Fitting an antibody to the acidic face of a bacterial kinase

The surface this antibody covers is a stretch of beta strands and their connecting loops, rich in aspartate and glutamate, with a few aromatic and basic side chains among them. It belongs to a kinase from Eubacteriales, possibly just one domain of it. Every structure and binding effect described here is computed, not measured.

The target: MRLEKVQDALNKKNIKFEYTEEDGCGSLDFMFRGLKFHVWEYEDNGWGAETNIYAAGRSEDIDGDYEEKISAEILSWPDMINN

The starting antibody Fv: VH: QVQLVQSGAEVKKPGSSVKVSCKASGGLKNTTLISWVRQAPGQGLEYLGEVLIGSGTTNYNKKFKGRVTITADKSTSTAYMELSSLRSEDTAVYYCAREFVFGGWKYSGRNYWGQGTMVTVSS VL: DVVMTQSPLSLPVTLGQPASISCRSSQSLLDSDGDTLLNWFQQRPGQSPRRLIYKASWLVSGVPDRFSGSGSGTDFTLKISRVEAEDVGVYYCMQNLQSPGTFGQGTKLEIK

In silico complex, binder last:
């Protein structure tokens, strides 16, 4: 199982998600405040993730410490109960 | 860094065939879709066909009616497009493009194009 | 095949002004998962195409925020809020709902 730090962040925020894995890359798909979000790993000359967590209509390719960066953003979101 | 590198320019006679290669630096994965697109001088983009690496499924533009054959070799990380029975109107730049399709429904924004291969068909 | 029709085919624009390009499909591009499978590509002079937008309105990584896409069903629009000199080129809409994909005719954007 991959993207474990991101899964932990989603669980702490009580956000339901779907995890899938293909070609050794993990993928997360979820909803937050009525918007669709994704975190999809890729491996080409190193690991990274494609995600729209910073802006729902904009794809970002994040290299390096992508799980740390993505988890930090998700943990900064309002709690689901308070929205 | 260029992710798709195509074979060099070709000059061909009418009635012959051409085979263009496209090497993917990250390898050909099961989620990889390789598309072939051409552009005649001063014209727009024209889709030739595609191959989904995982299933080997190909789809072709019906305009070409069996003249196009698209293949891939995972061991060399290379895709190929062969166009047979060449005519002068087949003179164009031929591009390969790579995109990713996860589980058949997850459309990635990541999309890469080769540098293009000029094919000139003249008598 | 799904026919893609662009307008205008030629678009002269004053530097710094907005630009708008329309694309119409011969049938709906909405898939069963609720995604609209319409792409916008840019081809600068002498270069390979690059994707700007997928799923009608999603910006690709590295594409400036002055680009936006909208529309659903059969009618789509690409907008540039403020045209810059580097935006010169040809813009194509493309559907990937039905294989093989199909392109519009292209819209040539020029600075007048």
């Amino acid at each position: 199982m991959r993207l474990e730090k991101v899964q932990d962040a989603l669980n702490k925020k009580n956000i339901k998600f779907e995890y899938t894995e293909e070609d050794g890359c993990g993928s997360l798909d979820f909803m937050f405040r009525g918007l669709k979000f994704h975190v999809w790993e890729y491996e080409d000359n190193g690991w990274g993730a494609e995600t729209n967590i910073y802006a729902a209509g904009r794809s970002e390719d994040i290299d390096g410490d992508y799980e740390e960066k993505i988890s930090a953003e998700i943990l900064s979101w309002p709690d689901m109960i308070n929205n | 860094q260029v992710q798709l590198v195509q074979s060099g320019a070709e000059v061909k006679k009418p009635g012959s065939s051409v085979k263009v290669s496209c090497k993917a630096s990250g390898g050909l994965k099961n989620t990889t879709l390789i598309s072939w697109v051409r552009q005649a001088p001063g014209q727009g983009l024209e889709y030739l066909g595609e191959v989904l690496i995982g299933s080997g499924t190909t789809n072709y533009n019906k305009k070409f009616k069996g003249r196009v054959t698209i293949t891939a070799d995972k061991s060399t990380s290379t895709a190929y497009m062969e166009l047979s029975s060449l005519r002068s109107e087949d003179t164009a730049v031929y591009y390969c493009a790579r995109e990713f399709v996860f589980g058949g429904w997850k459309y990635s924004g990541r999309n890469y194009w080769g540098q293009g291969t000029m094919v000139t068909v003249s008598s | 095949d799904v026919v893609m029709t662009q307008s205008p085919l030629s678009l002269p624009v004053t530097l710094g002004q907005p630009a708008s390009i329309s694309c119409r499909s011969s049938q709906s591009l909405l898939d069963s998962d609720g995604d609209t499978l319409l792409n916008w590509f840019q081809q600068r002079p002498g270069q390979s195409p690059r994707r700007l937008i997928y799923k009608a309105s999603w910006l690709v990584s590295g594409v400036p925020d002055r680009f936006s896409g909208s529309g659903s069903g059969t009618d789509f629009t690409l907008k540039i809020s403020r045209v810059e000199a580097e935006d010169v080129g040809v813009y194509y809409c493309m559907q990937n709902l039905q294989s093989p994909g199909t392109f519009g005719q292209g819209t040539k954007l020029e600075i007048k």

Antibody residues are marked VH or VL and numbered sequentially along each chain; unmarked residues are the target's. Each variant is built on and compared with the baseline, the best design so far.

The first variant changes VH asparagine 30 to histidine and VL tyrosine 54 to histidine, for a predicted loss. VH Asn30 packs against target Asp23 and hydrogen bonds to it through both side chain and backbone, whereas histidine keeps only the backbone bond. VL His54 trades packing on Ser59 for a hydrogen bond. The reduced contact with Asp23 may be the cost, though either mutation could contribute.

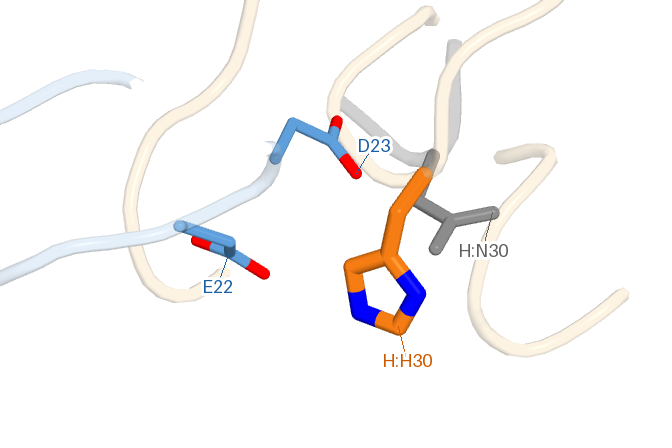
VH asparagine 30 to histidine near Glu22 and Asp23, with the old side chain gray, the new one orange and target residues blue. Only one of the repeated predictions is pictured each time, with dashes for its possible hydrogen bonds; only those that persist from model to model count as bonds in the text.

Changing VH asparagine 30 to tyrosine and VH glycine 103 to histidine is computed to be strongly unfavorable. Tyrosine rests against Asp23 but lacks asparagine's side-chain hydrogen bond, and neighboring VH Thr31 loses its own bond to that acid. VH His103 adds contact with Thr20, apparently without compensating.

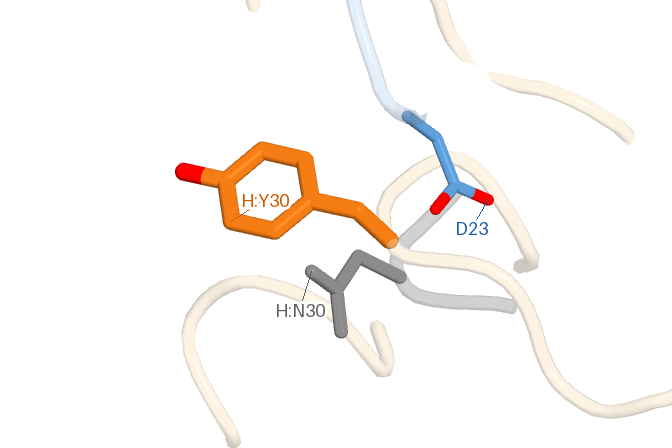
VH asparagine 30 to tyrosine beside target Asp23.

With VH tyrosine 107 to lysine and VL tryptophan 58 to threonine, the antibody is more likely to bind, by the model. The tryptophan spans His38, Asn52, Ala56 and Gly57; the smaller threonine sits against Arg58 and Ser59, and VL Tyr54 gains a hydrogen bond to His38. VH position 107 only grazes Trp40 either way, though positive charge may suit this acidic surface. VH Arg98 also gains a salt bridge to Asp44. Both mutations enter the baseline.

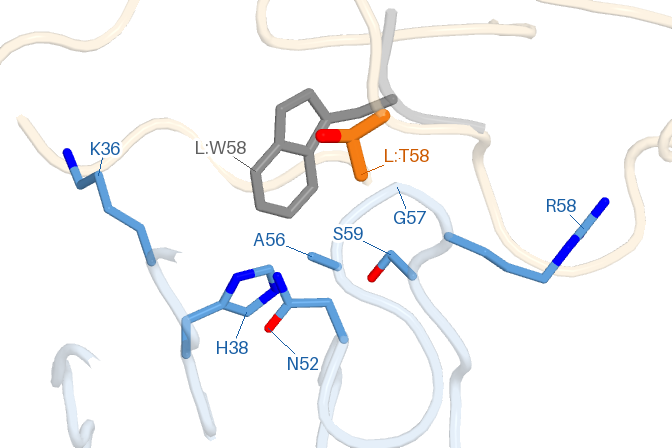
VL tryptophan 58 to threonine among target His38, Asn52, Arg58 and Ser59.

Pairing VH serine 108 to leucine with VL leucine 59 to glutamine brings a large predicted loss. In the baseline, VH Ser108 hydrogen bonds to Glu50, which a leucine side chain cannot do, and VL Leu59 lies against Arg58. The variant has no reliable modelled placement, so its new contacts are unknown.

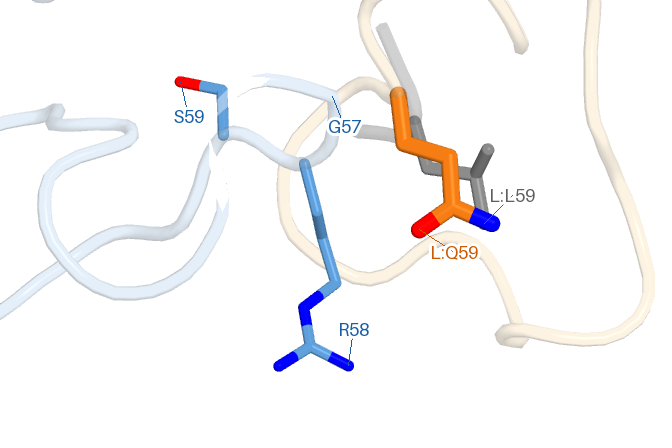
VL leucine 59 to glutamine near target Gly57, Arg58 and Ser59.

VH lysine 107 to leucine plus VL leucine 59 to serine leaves the antibody much less likely to bind, by the model. The local contacts explain little, since serine keeps the backbone bonds to Gly57 and Ser59 and still touches Arg58, while VH Leu107 still skims Trp40. Elsewhere, hydrogen bonds to Thr20, Glu22 and Glu60 disappear.

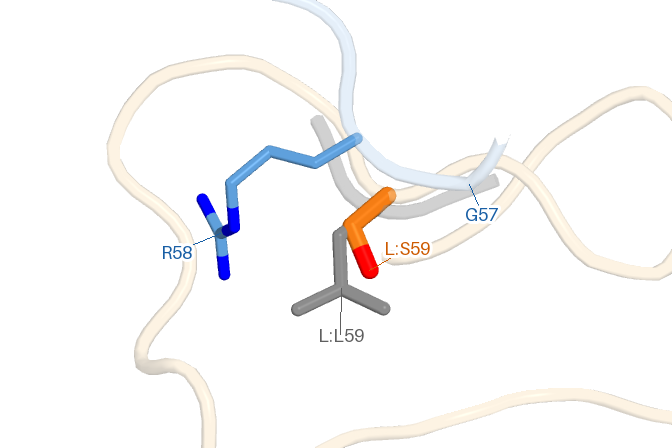
VL leucine 59 to serine beside target Gly57 and Arg58.

Mutating VH glycine 26 to proline and VL serine 61 to aspartate is computed to be highly unfavorable, and no dependable complex emerges. VL Ser61 nestles against Glu60 and Asp61, where another acid would probably be repelled. Proline may also strain the VH backbone near target Asn45.

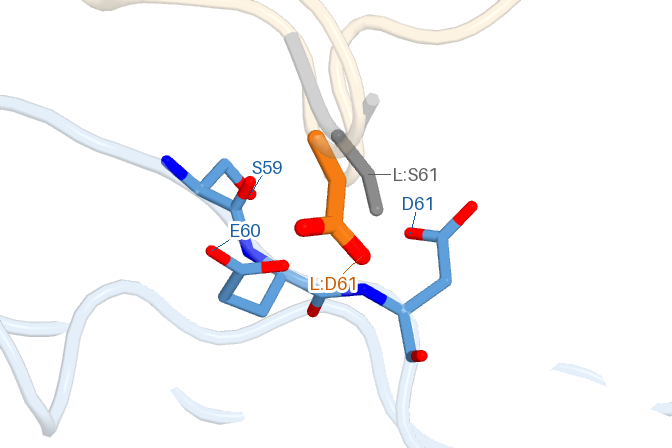
VL serine 61 to aspartate, overlaid on the baseline pose, with target Ser59, Glu60 and Asp61.

The next variant combines VH asparagine 30 to serine, VH threonine 31 to asparagine and VH phenylalanine 100 to arginine, for a large predicted loss. The antibody shifts, and VH positions 30 and 31 let go of the Glu22 and Asp23 patch. Where phenylalanine lay against Asp44, arginine reaches Ser27 and Trp40. Bonds to Thr20, Glu22 and Glu43 go too, suggesting a wider disturbance.

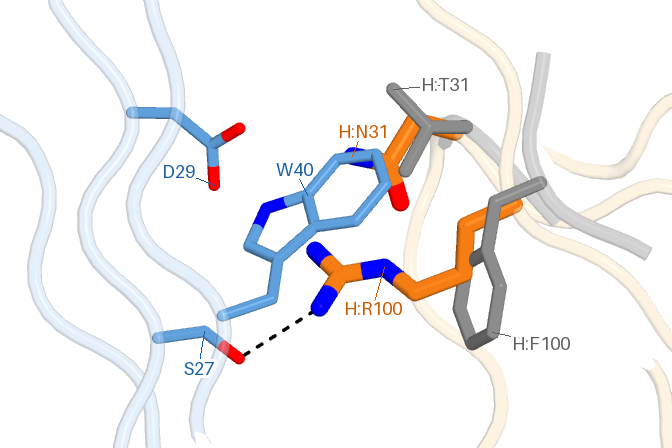
VH phenylalanine 100 to arginine and threonine 31 to asparagine near target Ser27, Asp29 and Trp40, with the old binder overlaid on the new pose.

VH glycine 109 to glutamate with VH arginine 110 to threonine makes binding far less likely, by the model, which finds no convincing pose. VH Arg110 forms salt bridges with Asp44 and Asp61 and packs against Tyr42 and Glu50. Threonine has neither its charge nor its reach, and the new glutamate puts an acid where the glycine backbone bonded to Glu50. Either could hurt.

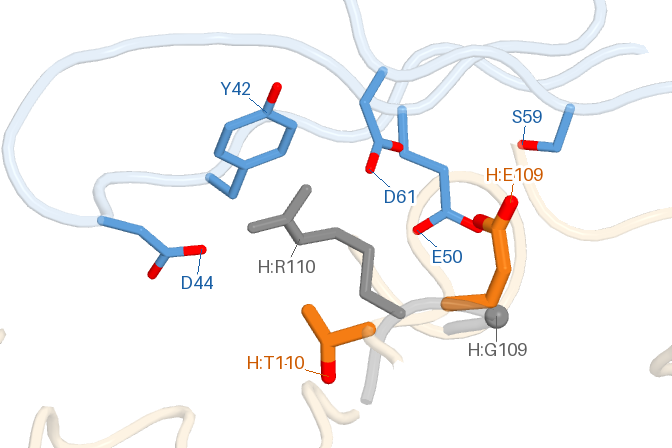
VH arginine 110 to threonine and glycine 109 to glutamate, placed on the baseline pose, with target Tyr42, Asp44, Glu50 and Asp61.

Changing VH tyrosine 112 to serine and VL glycine 34 to serine leaves predicted binding about the same. The former gives up a faint contact with Asp44, and the latter stays at the fringe of Lys36, so little seems to be at stake. The baseline stands.

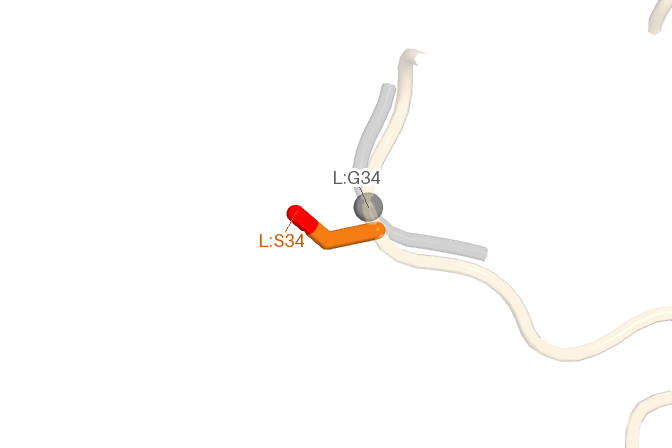
VL glycine 34 to serine, with no target residue close enough to draw.

For VH glycine 104 to methionine with VH arginine 110 to tyrosine, the predicted loss is large, and the antibody cannot be placed with confidence. Tyrosine offers bulk but cannot replace the salt bridges to Asp44 and Asp61, again suggesting that charge matters. Methionine, replacing a glycine that just brushes Glu22, could also distort the loop.

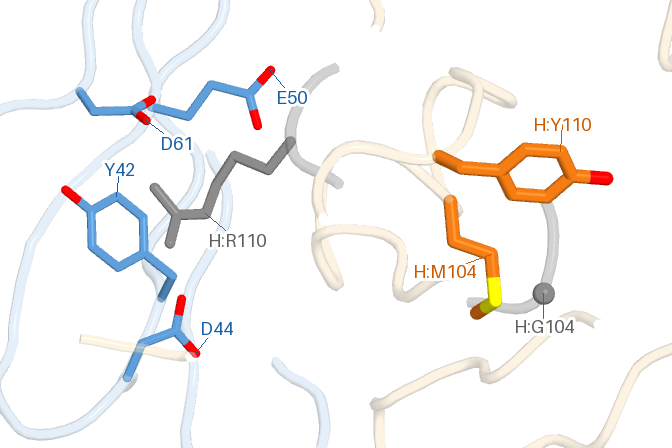
VH arginine 110 to tyrosine and glycine 104 to methionine, set on the baseline pose, with target Tyr42, Asp44, Glu50 and Asp61.

VH phenylalanine 100 to arginine together with VL threonine 58 to tryptophan is computed to be favorable. Arginine exchanges packing on Asp44 for hydrogen bonds to the backbone of Glu22 and Glu41, a natural role for so good a donor. The restored tryptophan keeps threonine's contact with Arg58 and spreads its broad ring over His38, Asn52 and Gly57. The same arginine appeared in a large predicted loss, and removing this tryptophan accompanied a predicted gain, so context seems to matter. Both mutations are carried forward.

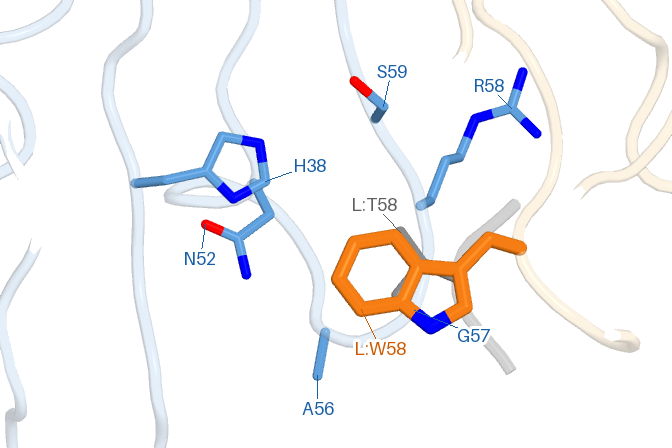
VL threonine 58 to tryptophan among target His38, Asn52, Gly57 and Arg58.

A variant with VH lysine 29 to asparagine, VH lysine 107 to methionine and VH arginine 110 to tryptophan is much less likely to bind, by the model, and has no trustworthy pose. Each mutation removes a positive charge, including those that pair VH Lys29 with Glu43 and VH Arg110 with Asp44 and Asp61. That probably suits an acidic surface poorly.

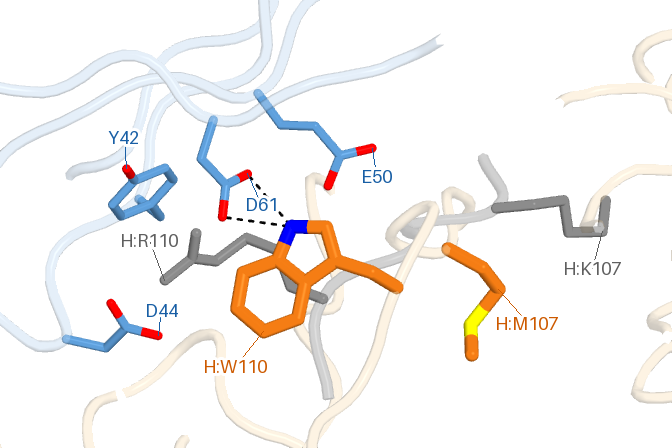
VH arginine 110 to tryptophan and lysine 107 to methionine, with target Tyr42, Asp44, Glu50 and Asp61.

Combining VH glycine 26 to lysine, VH glycine 103 to arginine and VL leucine 59 to phenylalanine gives a large predicted loss. The arginine gains a salt bridge to Glu18, while the lysine hardly reaches Asn45. Phenylalanine stays against Arg58 but loses the backbone bonds to Gly57 and Ser59, and bonds to Glu43, Asp44 and Asn45 vanish elsewhere. Extra positive charge apparently cannot offset these disruptions.

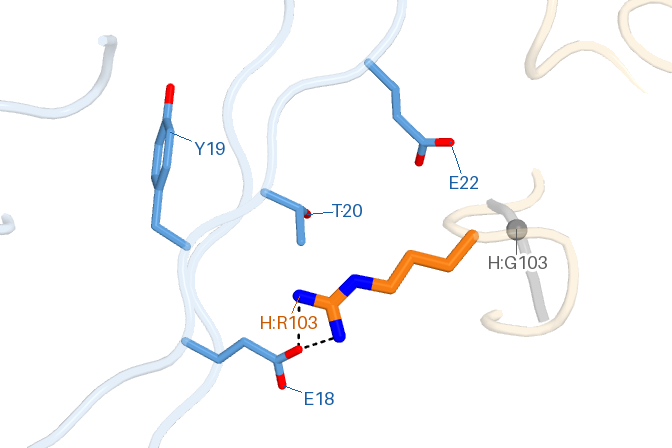
VH glycine 103 to arginine near target Glu18, Thr20 and Glu22.

VH tyrosine 112 to lysine with VL serine 61 to methionine is computed to be very unfavorable. In this baseline VH Tyr112 packs against and hydrogen bonds to Asp44, and lysine does neither. Methionine still touches Glu60 and Asp61 but loses serine's bonds to the backbone of Ser59 and Asp61, hinting that this spot suits a small polar residue.

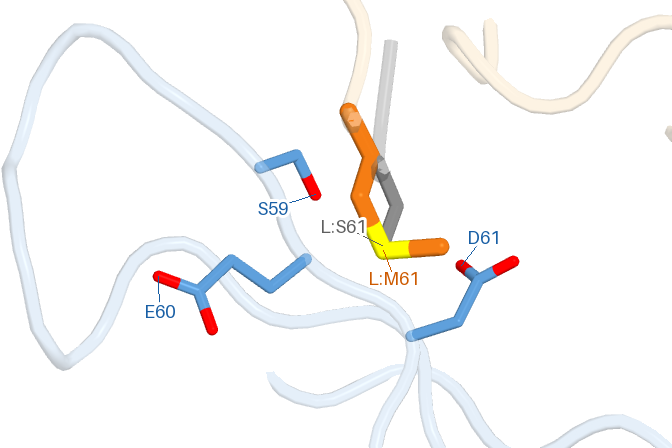
VL serine 61 to methionine beside target Ser59, Glu60 and Asp61.

Together, VH phenylalanine 102 to histidine, VH glycine 103 to lysine and VH tyrosine 112 to histidine produce essentially no predicted change. VH His102 swaps packing on Trp40 for a hydrogen bond to Glu22, VH Lys103 adds packing on Glu22, and VH His112 retains little contact with Asp44. The trades may simply cancel, and none is kept.

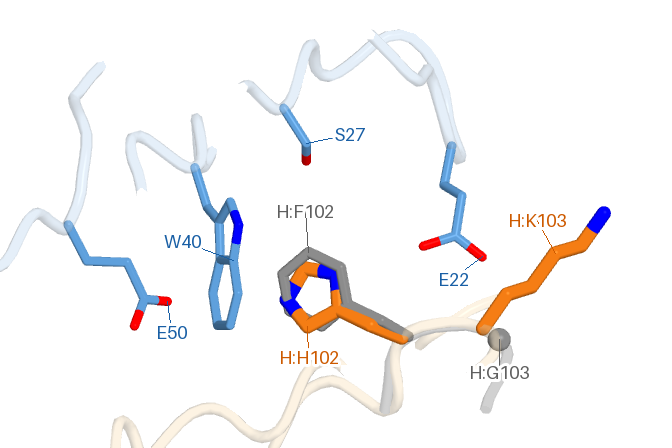
VH phenylalanine 102 to histidine and glycine 103 to lysine, with target Glu22, Ser27, Trp40 and Glu50.

After VH glycine 26 to glutamine and VH phenylalanine 102 to lysine, the antibody is less likely to bind, by the model. Both add contacts: glutamine meets Asp44, and lysine stays on Trp40 while forming a salt bridge to Glu22 and a hydrogen bond to Ser27. However, VH Gln1, VH Ser25 and VH Arg110 lose hydrogen bonds to Asp44, Asn45 and Tyr42 respectively, which may outweigh the additions.

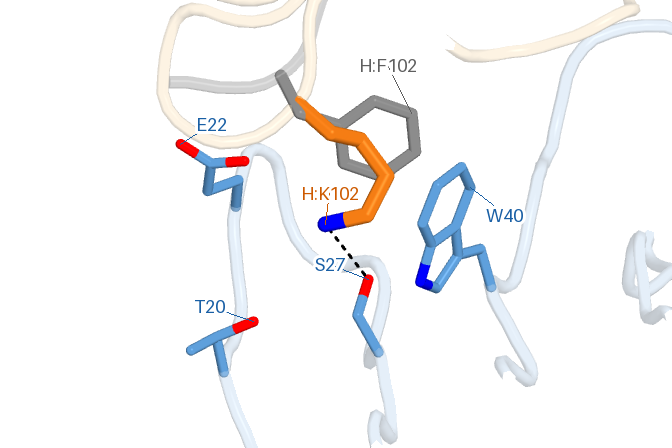
VH phenylalanine 102 to lysine among target Thr20, Glu22, Ser27 and Trp40.

Changing VH lysine 107 to isoleucine, VH asparagine 111 to aspartate and VL leucine 37 to arginine yields a predicted gain. Direct contacts do not account for it: isoleucine, like lysine, only grazes Trp40, and the other two positions make no lasting target contact before or after. VH Trp105 gains packing on Lys36, so the mutations may act by adjusting the long VH loop. All three join the baseline.

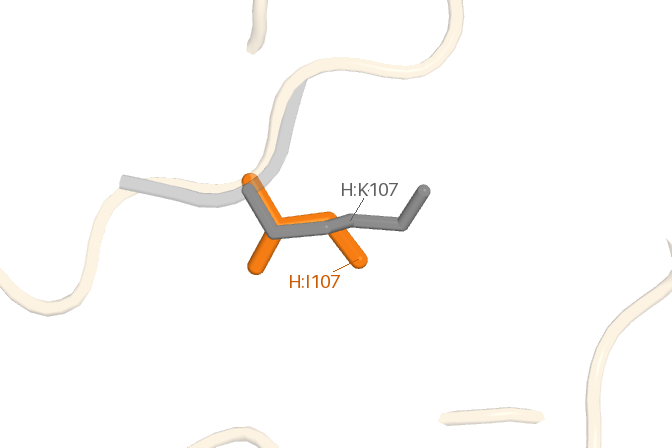
VH lysine 107 to isoleucine, with no target residue near enough to show.

VH glycine 26 to threonine with VL tryptophan 58 to glutamine is computed to be strongly unfavorable, leaving the pose uncertain. The baseline glycine now bonds to Asn45 through its backbone, which a branched residue might distort. Glutamine is also unlikely to match the tryptophan's coverage of His38, Asn52 and Gly57 through Ser59.

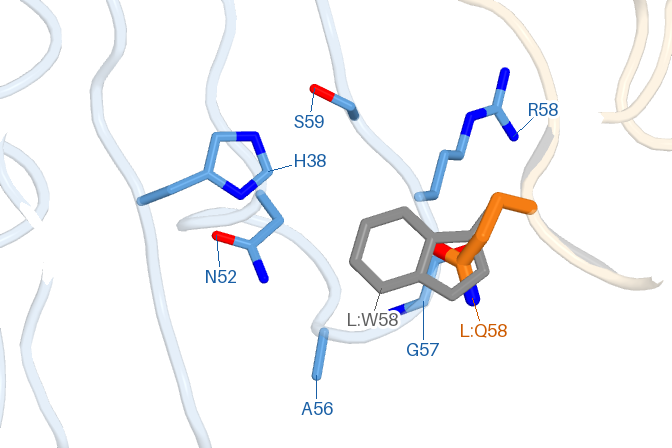
VL tryptophan 58 to glutamine, overlaid on the baseline pose, with target His38, Asn52 and Ala56 through Ser59.

The best design overall differs from the start by VH phenylalanine 100 to arginine, VH tyrosine 107 to isoleucine, VH asparagine 111 to aspartate and VL leucine 37 to arginine. It shows a large predicted gain over the starting antibody, with a confidently modelled interface.

Its sequence: VH: QVQLVQSGAEVKKPGSSVKVSCKASGGLKNTTLISWVRQAPGQGLEYLGEVLIGSGTTNYNKKFKGRVTITADKSTSTAYMELSSLRSEDTAVYYCARERVFGGWKISGRDYWGQGTMVTVSS VL: DVVMTQSPLSLPVTLGQPASISCRSSQSLLDSDGDTRLNWFQQRPGQSPRRLIYKASWLVSGVPDRFSGSGSGTDFTLKISRVEAEDVGVYYCMQNLQSPGTFGQGTKLEIK

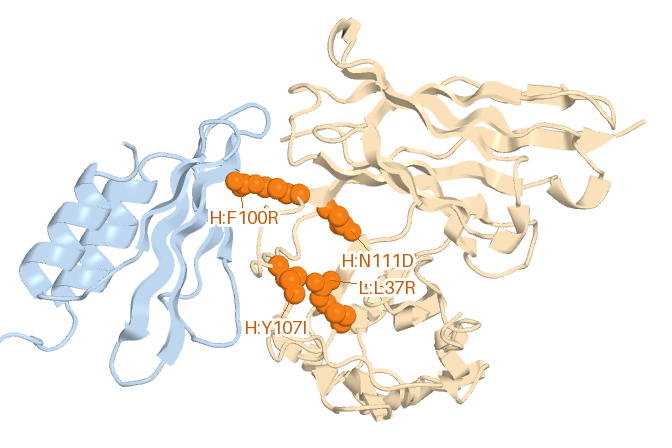
The whole final complex, with the target pale blue, the antibody pale orange and side chains that differ from the start as orange spheres.

The predictions favor positive side chains placed against particular target acids: VH Arg110 at Asp44 and Asp61, VH Lys29 at Glu43 and VH Lys106 at Asp29. Small polar residues supply hydrogen bonds, with VH Asn30 and VH Thr31 at Asp23, VH Ser108 at Glu50 and VL Ser61 at Asp61, while VH Arg100 reaches the backbone of Glu41. Packing comes from VH Phe102 and VH Trp105 on Trp40, VL Trp58 around His38, and VL Leu59 on Arg58, which also pairs with VL Asp65.

Because the mutations always come in groups, each position's role remains an inference. VH positions 107 and 112 appear to tolerate some variety. The predictions argue against replacing VH Arg110, VH Asn30 or VL Leu59, giving VH Gly26 a side chain, or putting an acid or a bulky residue at VL position 61. They favor new charges and contacts only where most of the surrounding hydrogen bonding survives.